# Designing a minibinder against FliW

A tryptophan sits in a loop of the bacterial flagellar assembly factor FliW, offering a broad aromatic face to a 65-residue minibinder. All structures and outcomes here are computed, so every statement about affinity is a prediction from a model of the interface, not a measurement.

Target: MSWTSLTGGGRKNSRAGSPATVLPEAEDVEAATQRHAIVSTTRFGDLEIDQERVITMTAPFWGFPGSTRFFLQSHSGNSPLMWLQSIDDPALAFVVVPPAVIDREFKPPITGPVRKELGIDRDGDLDVLVILTVPAGRPREMTANLLAPVVINVRKRLAKQVLLDPVQYDPCWPVFG

Starting binder: MSEEEREEMEEEIRELLKELTPEELETYRSVVRKASEPGAPEGHTSKEFQIELAKELIERRRRRQ

Here is the predicted structure of the unmutated complex.
């Protein structure tokens, strides 16, 4: 599983930093950056994103039917937190972490139908992200949604939010106990 | 989402909840209450989530039979 290939953050486009920002020569930039796209975000401004890092949802997140394309943006420094930022809606991003950050014993069974939908052919393709709820001003009260994680095929860059057994998995697991 | 779509989802939820056993309904209510905590993403309490939750409780019962 390769977190690094999925967390390659977008570079801030120099055009987004000020009103006077000037683009490189358009044709040279287009030829050199056709594998990159500019993504607007309310949180980070405009970011230049490698199109190979775009994650496509096989079904929209529940409650967000217009958002099916995302990318992972590193939070900063050595933090395990990441943003799963919508490309379709600049204001939409989820705070996510690898499950081992929350609970090393969290190893949810991913069903055959989900694996087939995501095209997961081998164990190295499969990864899981857990969505966090971070209360404003009270980060020590953050919780993890262990009931509805995001399952991802890291090679094909396909993902789906899945619902696990609601008797066994807690939608608001306290991260700091 | 239109008002008609919201009403249709609410009716679907009501119909699904009628199919739950008392134990399953208690689980459903507990999960929804937890997911409604302040600061939770809108999707955690969405009608879509509630529908999927109820469906999973029904499917869980059928798999155990």
């Amino acid at each position: 599983m390769s977190w690094t290939s999925l967390t390659g953050g977008g570079r801030k486009n120099s055009r987004a930093g000020s009103p006077a920002t000037v683009l490189p020569e358009a044709e040279d930039v287009e030829a050199a950056t056709q594998r990159h796209a500019i993504v607007s975000t309310t949180r980070f401004g405009d970011l230049e994103i490698d199109q190979e890092r775009v994650i496509t949802m096989t079904a929209p997140f529940w409650g967000f039917p217009g958002s099916t394309r995302f990318f992972l943006q590193s939070h900063s420094g050595n933090s395990p937190l990441m943003w799963l930022q919508s490309i379709d809606d600049p204001a939409l991003a989820f705070v996510v972490v690898p499950p081992a950050v929350i609970d090393r014993e969290f190893k949810p069974p991913i069903t055959g139908p989900v694996r087939k939908e995501l095209g997961i052919d081998r164990d190295g393709d499969l990864d899981v992200l857990v969505i966090l709820t971070v209360p404003a001003g009270r980060p020590r009260e953050m919780t993890a949604n262990l009931l509805a994680p995001v399952v991802i095929n890291v090679r094909k860059r396909l993902a789906k939010q899945v619902l696990l057994d609601p008797v066994q998995y807690d939608p608001c697991w306290p991260v700091f106990g | 989402m239109s008002e008609e779509e919201r009403e249709e989802m609410e009716e679907e939820i009501r119909e699904l909840l009628k199919e739950l056993t008392p134990e399953e309904l208690e689980t459903y209510r507990s999960v929804v209450r937890k997911a409604s905590e302040p600061g939770a993403p809108e999707g955690h309490t969405s009608k879509e989530f509630q529908i999927e939750l109820a469906k999973e409780l029904i499917e869980r019962r059928r798999r155990r039979q």

Initially, the binder's helix 3 lies against that tryptophan, W62, and target residues L147, L163 and P166. The binder's K34 and R60 form salt bridges with the target's D170 and D165, respectively. Each variant makes replacements in the current lead, the best binder so far, and is compared with it.

## Variant 1

Problem: What follows from E to D at position 42, G to I at 43 and F to W at 49?

Solution: Predicted affinity decreases. In the binder's loop, D42 has no lasting contact, while I43 gains packing against target F64 and F94. In helix 3, W49 keeps the phenylalanine's target partners, W62, L147 and L163. These contacts do not explain the decline.

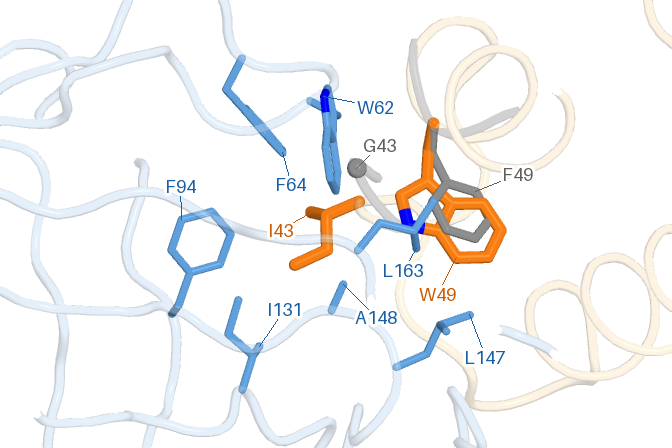
F to W at 49 and G to I at 43 near target W62, F64, F94 and L147, with old side chains gray, new ones orange and target residues blue. These views use one predicted model apiece and draw its polar contacts as dashes; the description keeps to bonds found in a majority of the models.

## Variant 2

Problem: How does the binder fare with V to K at position 31, E to Y at 37, G to F at 43 and R to N at 60?

Solution: Predicted affinity decreases sharply, and no reliable pose emerges. Asparagine cannot reproduce R60's salt bridge to target D165, and K31 puts charge where valine grazed target L147, P166 and P171. Either could contribute.

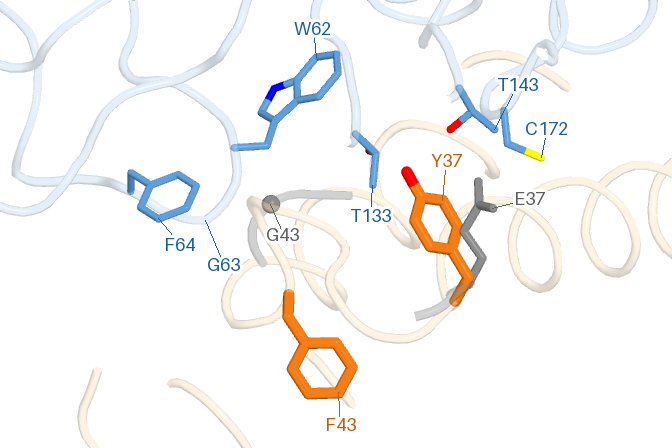
G to F at 43 and E to Y at 37, overlaid on the earlier pose near target W62, F64 and C172.

## Variant 3

Problem: What does P to H at position 41 do?

Solution: Predicted affinity is essentially unchanged. This loop residue trades packing on target T133 for F64 and F94, apparently an even exchange. The lead keeps proline.

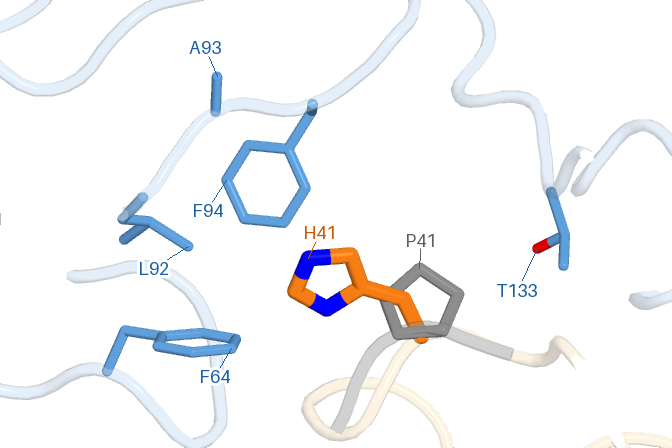
P to H at 41 near target F64, F94 and T133.

## Variant 4

Problem: What is the effect of A to L at position 35?

Solution: Predicted affinity increases, making this the current lead. Alanine in helix 2 only grazes target P171, whereas leucine packs against it, and binder V31 settles onto target L147. The added nonpolar contact seems to outweigh the loss of binder H44's hydrogen bond to target N145 and binder E48's packing on target W62.

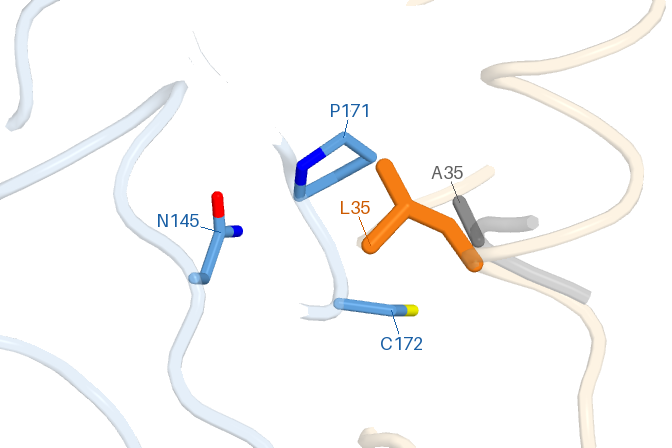
A to L at 35 near target N145, P171 and C172.

## Variant 5

Problem: What comes of K to R at position 34, G to P at 43, E to Q at 48 and L to M at 53?

Solution: Predicted affinity decreases steeply, leaving the pose uncertain. In the lead, K34 pairs with target D170 and L53 rests on target P166. Their replacements are conservative, while proline at 43 could restrict the loop, but the cause is unresolved.

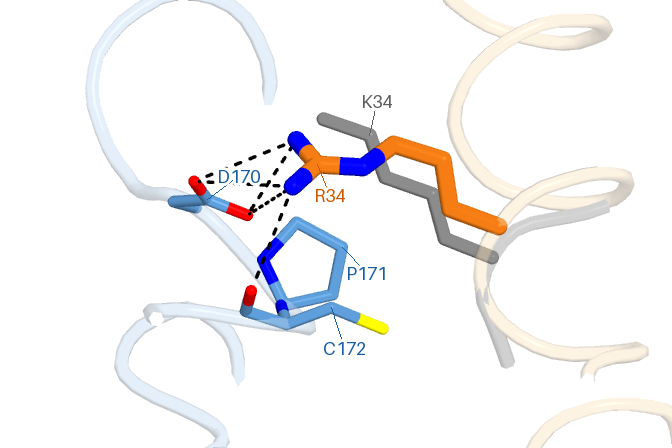
K to R at 34 near target D170, P171 and C172.

## Variant 6

Problem: What happens with K to Y at position 34, L to Y at 35, A to H at 40 and E to I at 56?

Solution: There is a large decrease in predicted affinity. Y34 still packs on target P171 and C172 but loses the D170 salt bridge. Y35 trades P171 packing for a hydrogen bond to target N145. These losses may outweigh gains such as I56 reaching target L164. H40, like alanine, only brushes target T133.

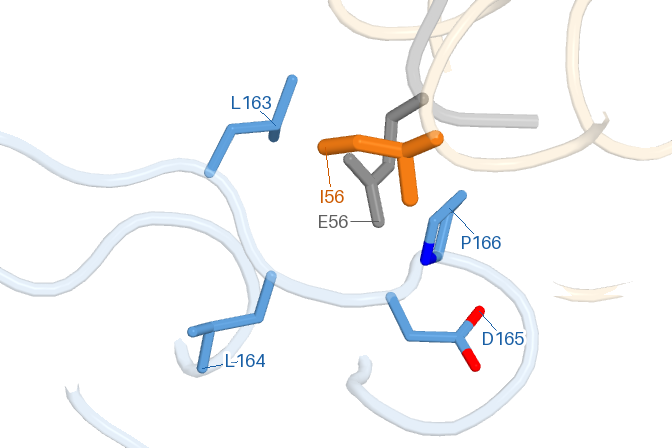
E to I at 56 near target L163, L164 and P166.

## Variant 7

Problem: How do E to R at position 8, E to P at 42 and H to Q at 44 affect the binder?

Solution: Predicted affinity increases, and all three replacements enter the lead. P42 packs on target F64, which glutamate hardly reached. Q44 exchanges histidine's packing on target I131 for a hydrogen bond to N145. R8, in helix 1, makes no steady contact. The loop replacements are the likelier contributors, though neither is tested alone.

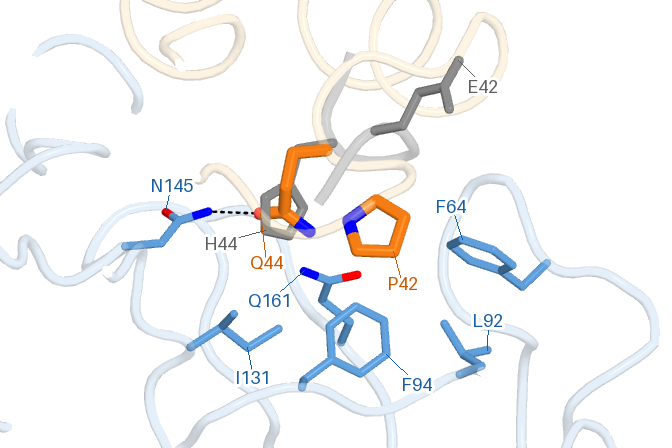
H to Q at 44 and E to P at 42 near target F64, I131 and N145.

## Variant 8

Problem: What results from V to F at position 31, L to N at 35, P to Q at 42 and F to W at 49?

Solution: Predicted affinity decreases greatly, with no dependable pose. Polar side chains replace the nonpolar ones that met target P171 and F64. The larger rings at 31 and 49 may also crowd target L147 and W62.

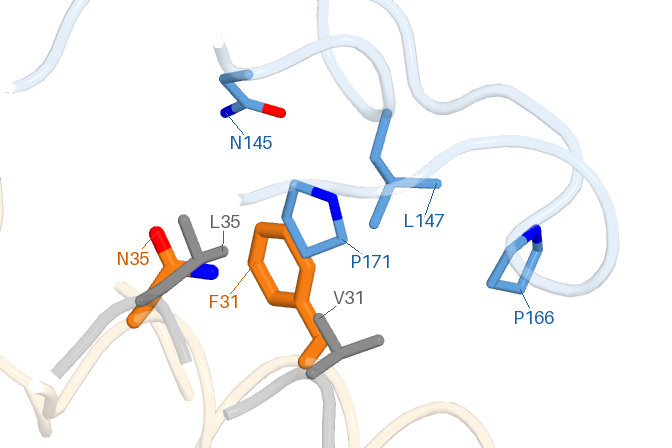
V to F at 31 and L to N at 35 near target N145, L147 and P171.

## Variant 9

Problem: How does the binder respond to P to G at position 42, L to E at 53, L to F at 57 and R to Y at 60?

Solution: A steep decrease in predicted affinity leaves no trustworthy pose. Both leucines covering target P166 are replaced, as are the partners of target D165 and F64. Any of these losses could matter.

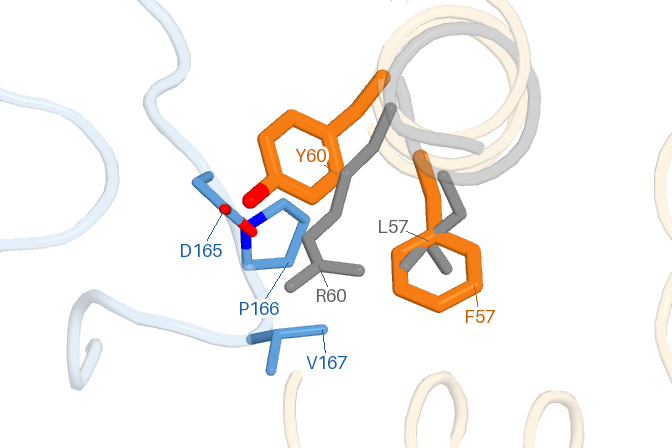
R to Y at 60 and L to F at 57, overlaid on the earlier pose near target D165, P166 and V167.

## Variant 10

Problem: What does S to D at position 30 change?

Solution: Predicted affinity holds steady. Neither side chain at this helix 2 position has a lasting target contact, and serine stays.

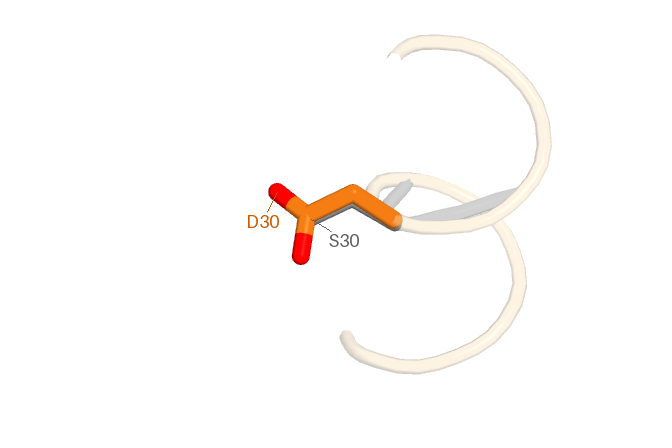
S to D at 30, with no target residue close enough to draw.

## Variant 11

Problem: What follows from L to F at position 35, A to S at 40, F to I at 49 and E to D at 56?

Solution: Predicted affinity decreases sharply, and the binder cannot be placed reliably. Isoleucine removes the aromatic ring that met target W62, and the shorter aspartate may reach target L163 and P166 less well. Neither effect is isolated.

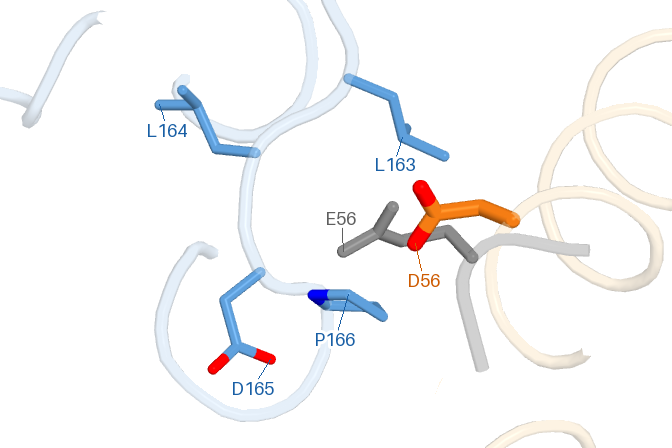
E to D at 56 near target L163, D165 and P166.

## Variant 12

Problem: What is the effect of L to R at position 35?

Solution: Predicted affinity decreases. Arginine keeps the packing on target P171, hydrogen-bonds to its backbone and reaches target N145. However, binder Q44 loses its hydrogen bond to N145, suggesting that the longer side chain disturbs its neighbor.

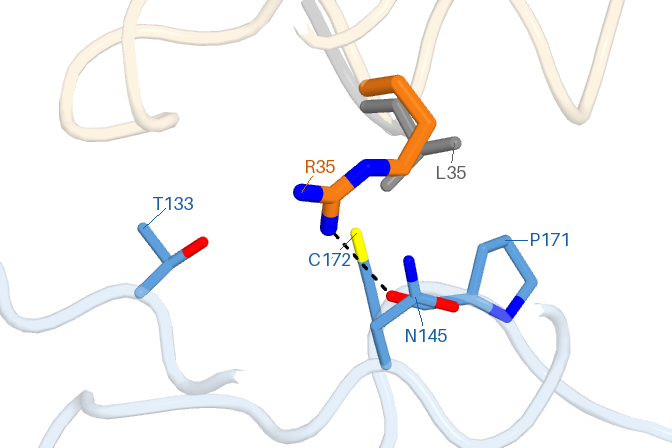
L to R at 35 near target N145 and P171.

## Variant 13

Problem: What comes of E to R at position 11, E to Q at 37, A to T at 40 and E to K at 56?

Solution: Predicted affinity increases, and this becomes the current lead. T40 hydrogen-bonds to target T133, which alanine only skimmed, and binder G39 gains a backbone hydrogen bond with target V134. K56 keeps the packing on target L163 and P166, adds L164 and hydrogen-bonds to the L163 backbone. R11 and Q37 make no steady contact. The new bonds plausibly outweigh lost packing at binder P41 and F49, though credit belongs to the set.

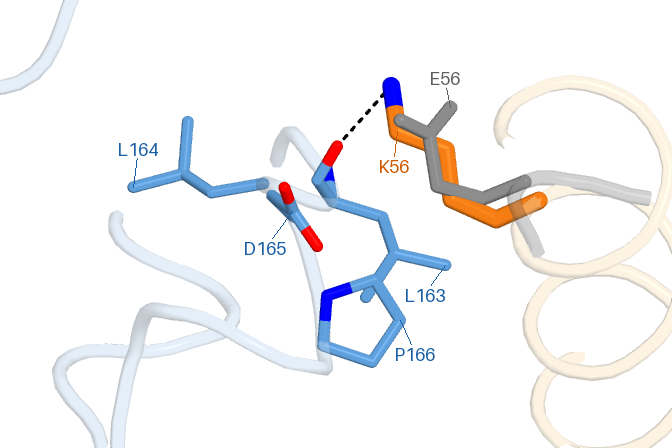
E to K at 56 near target L163, L164 and P166.

## Variant 14

Problem: What does S to D at position 30 do in this lead?

Solution: Again, predicted affinity barely moves. The position still has no steady target partner, so serine remains.

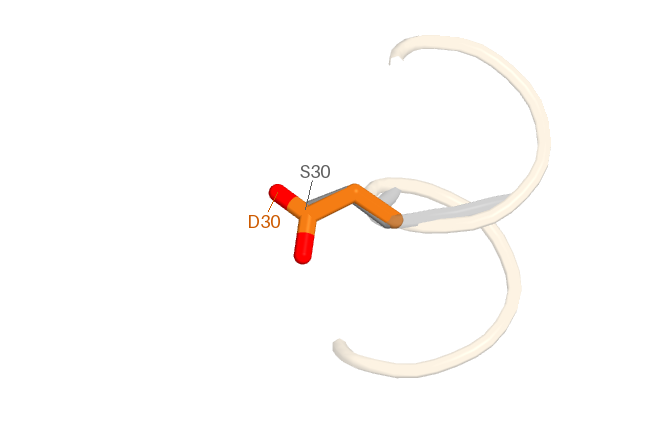
S to D at 30, with no target residue in drawing range.

## Variant 15

Problem: How does L to F at position 35 fare alone?

Solution: Predicted affinity decreases. The ring packs on target N145 as well as P171, and binder F49 regains target L163, but binder G39 loses its backbone bond with target V134. As with arginine, extra bulk here seems to unsettle the adjoining loop.

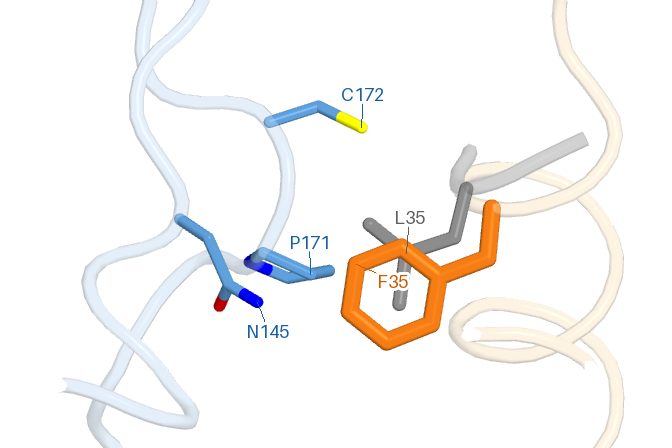
L to F at 35 near target N145, P171 and C172.

## Variant 16

Problem: What happens with E to D at position 24, K to P at 47 and R to A at 63?

Solution: Predicted affinity stays about the same, and the lead stands. These binder positions in helices 2 and 3 lack steady target contacts before and after.

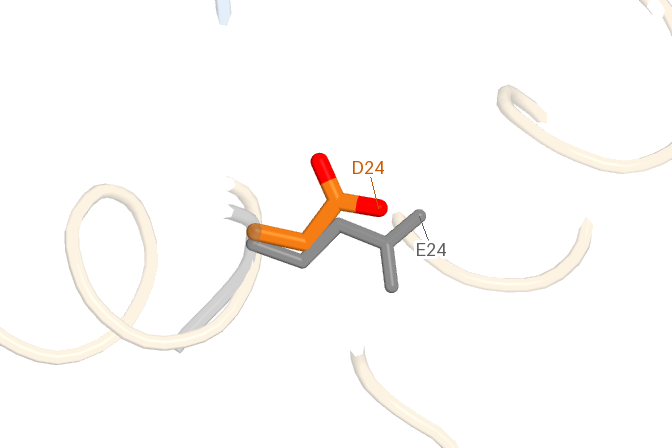
E to D at 24, with no target residue near enough to show.

## Variant 17

Problem: What does E to D at position 24 do by itself?

Solution: Predicted affinity is effectively unchanged. Shortening this acidic side chain neither makes nor breaks a contact, and glutamate is retained.

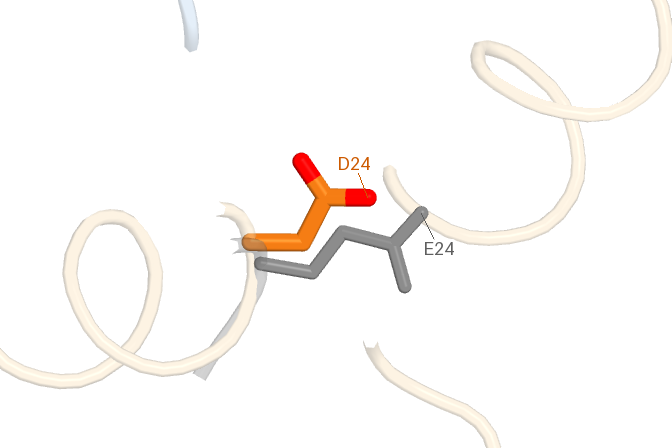
E to D at 24, with no target residue close enough to appear.

## Variant 18

Problem: What results from E to A at position 52, L to Y at 53 and R to K at 60?

Solution: Predicted affinity decreases greatly. A52 loses glutamate's packing on target W62. K60 keeps the salt bridge to target D165 but loses V167, while Y53 still meets target P166. Reduced packing along helix 3 is a plausible cause.

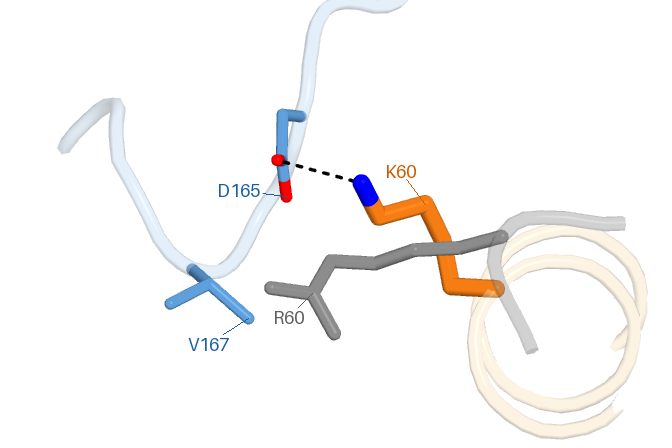
R to K at 60 near target D165 and V167.

## What FliW wants from a binder

The best design is variant 13, which also carries the replacements from variants 4 and 7. Its predicted affinity is far above the starting binder's, and its interface is modelled with confidence.

Final binder: MSEEERERMEREIRELLKELTPEELETYRSVVRKLSQPGTPPGQTSKEFQIELAKKLIERRRRRQ

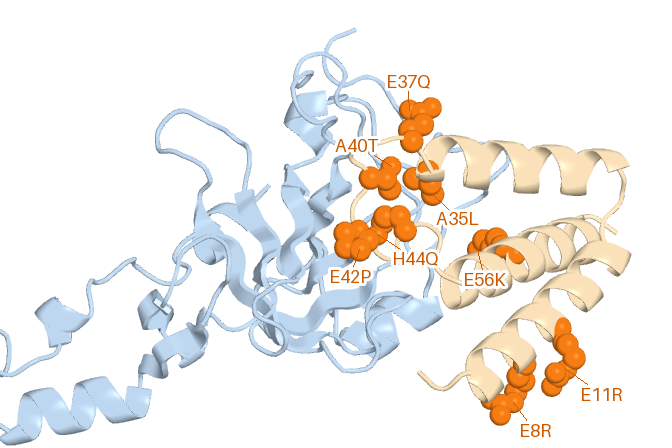
The final complex, with the target pale blue, the binder pale orange and side chains that differ from the start as orange spheres.

The predictions favor medium-sized nonpolar side chains on helix 2, with V31 and L35 against target P171. Position 35 has the clearest evidence: leucine outperforms alanine, arginine and phenylalanine.

Other preferences rest mainly on grouped replacements and modelled contacts. In the binder's loop, the models favor small or rigid residues alongside neutral hydrogen-bonding ones: G39 and T40 for target V134 and T133, P41 and P42 for target F94 and F64, and Q44 for target N145. On helix 3, they favor aromatic F49 and long E48 and E52 around target W62, leucines 53 and 57 on target P166, and K56 at the target's L163 backbone. Positively charged K34 and R60 complement target D170 and D165.

The predictions argue against giving up those salt bridges, trimming the packing around W62, or adding bulk at position 35 at the expense of the loop's hydrogen bonds.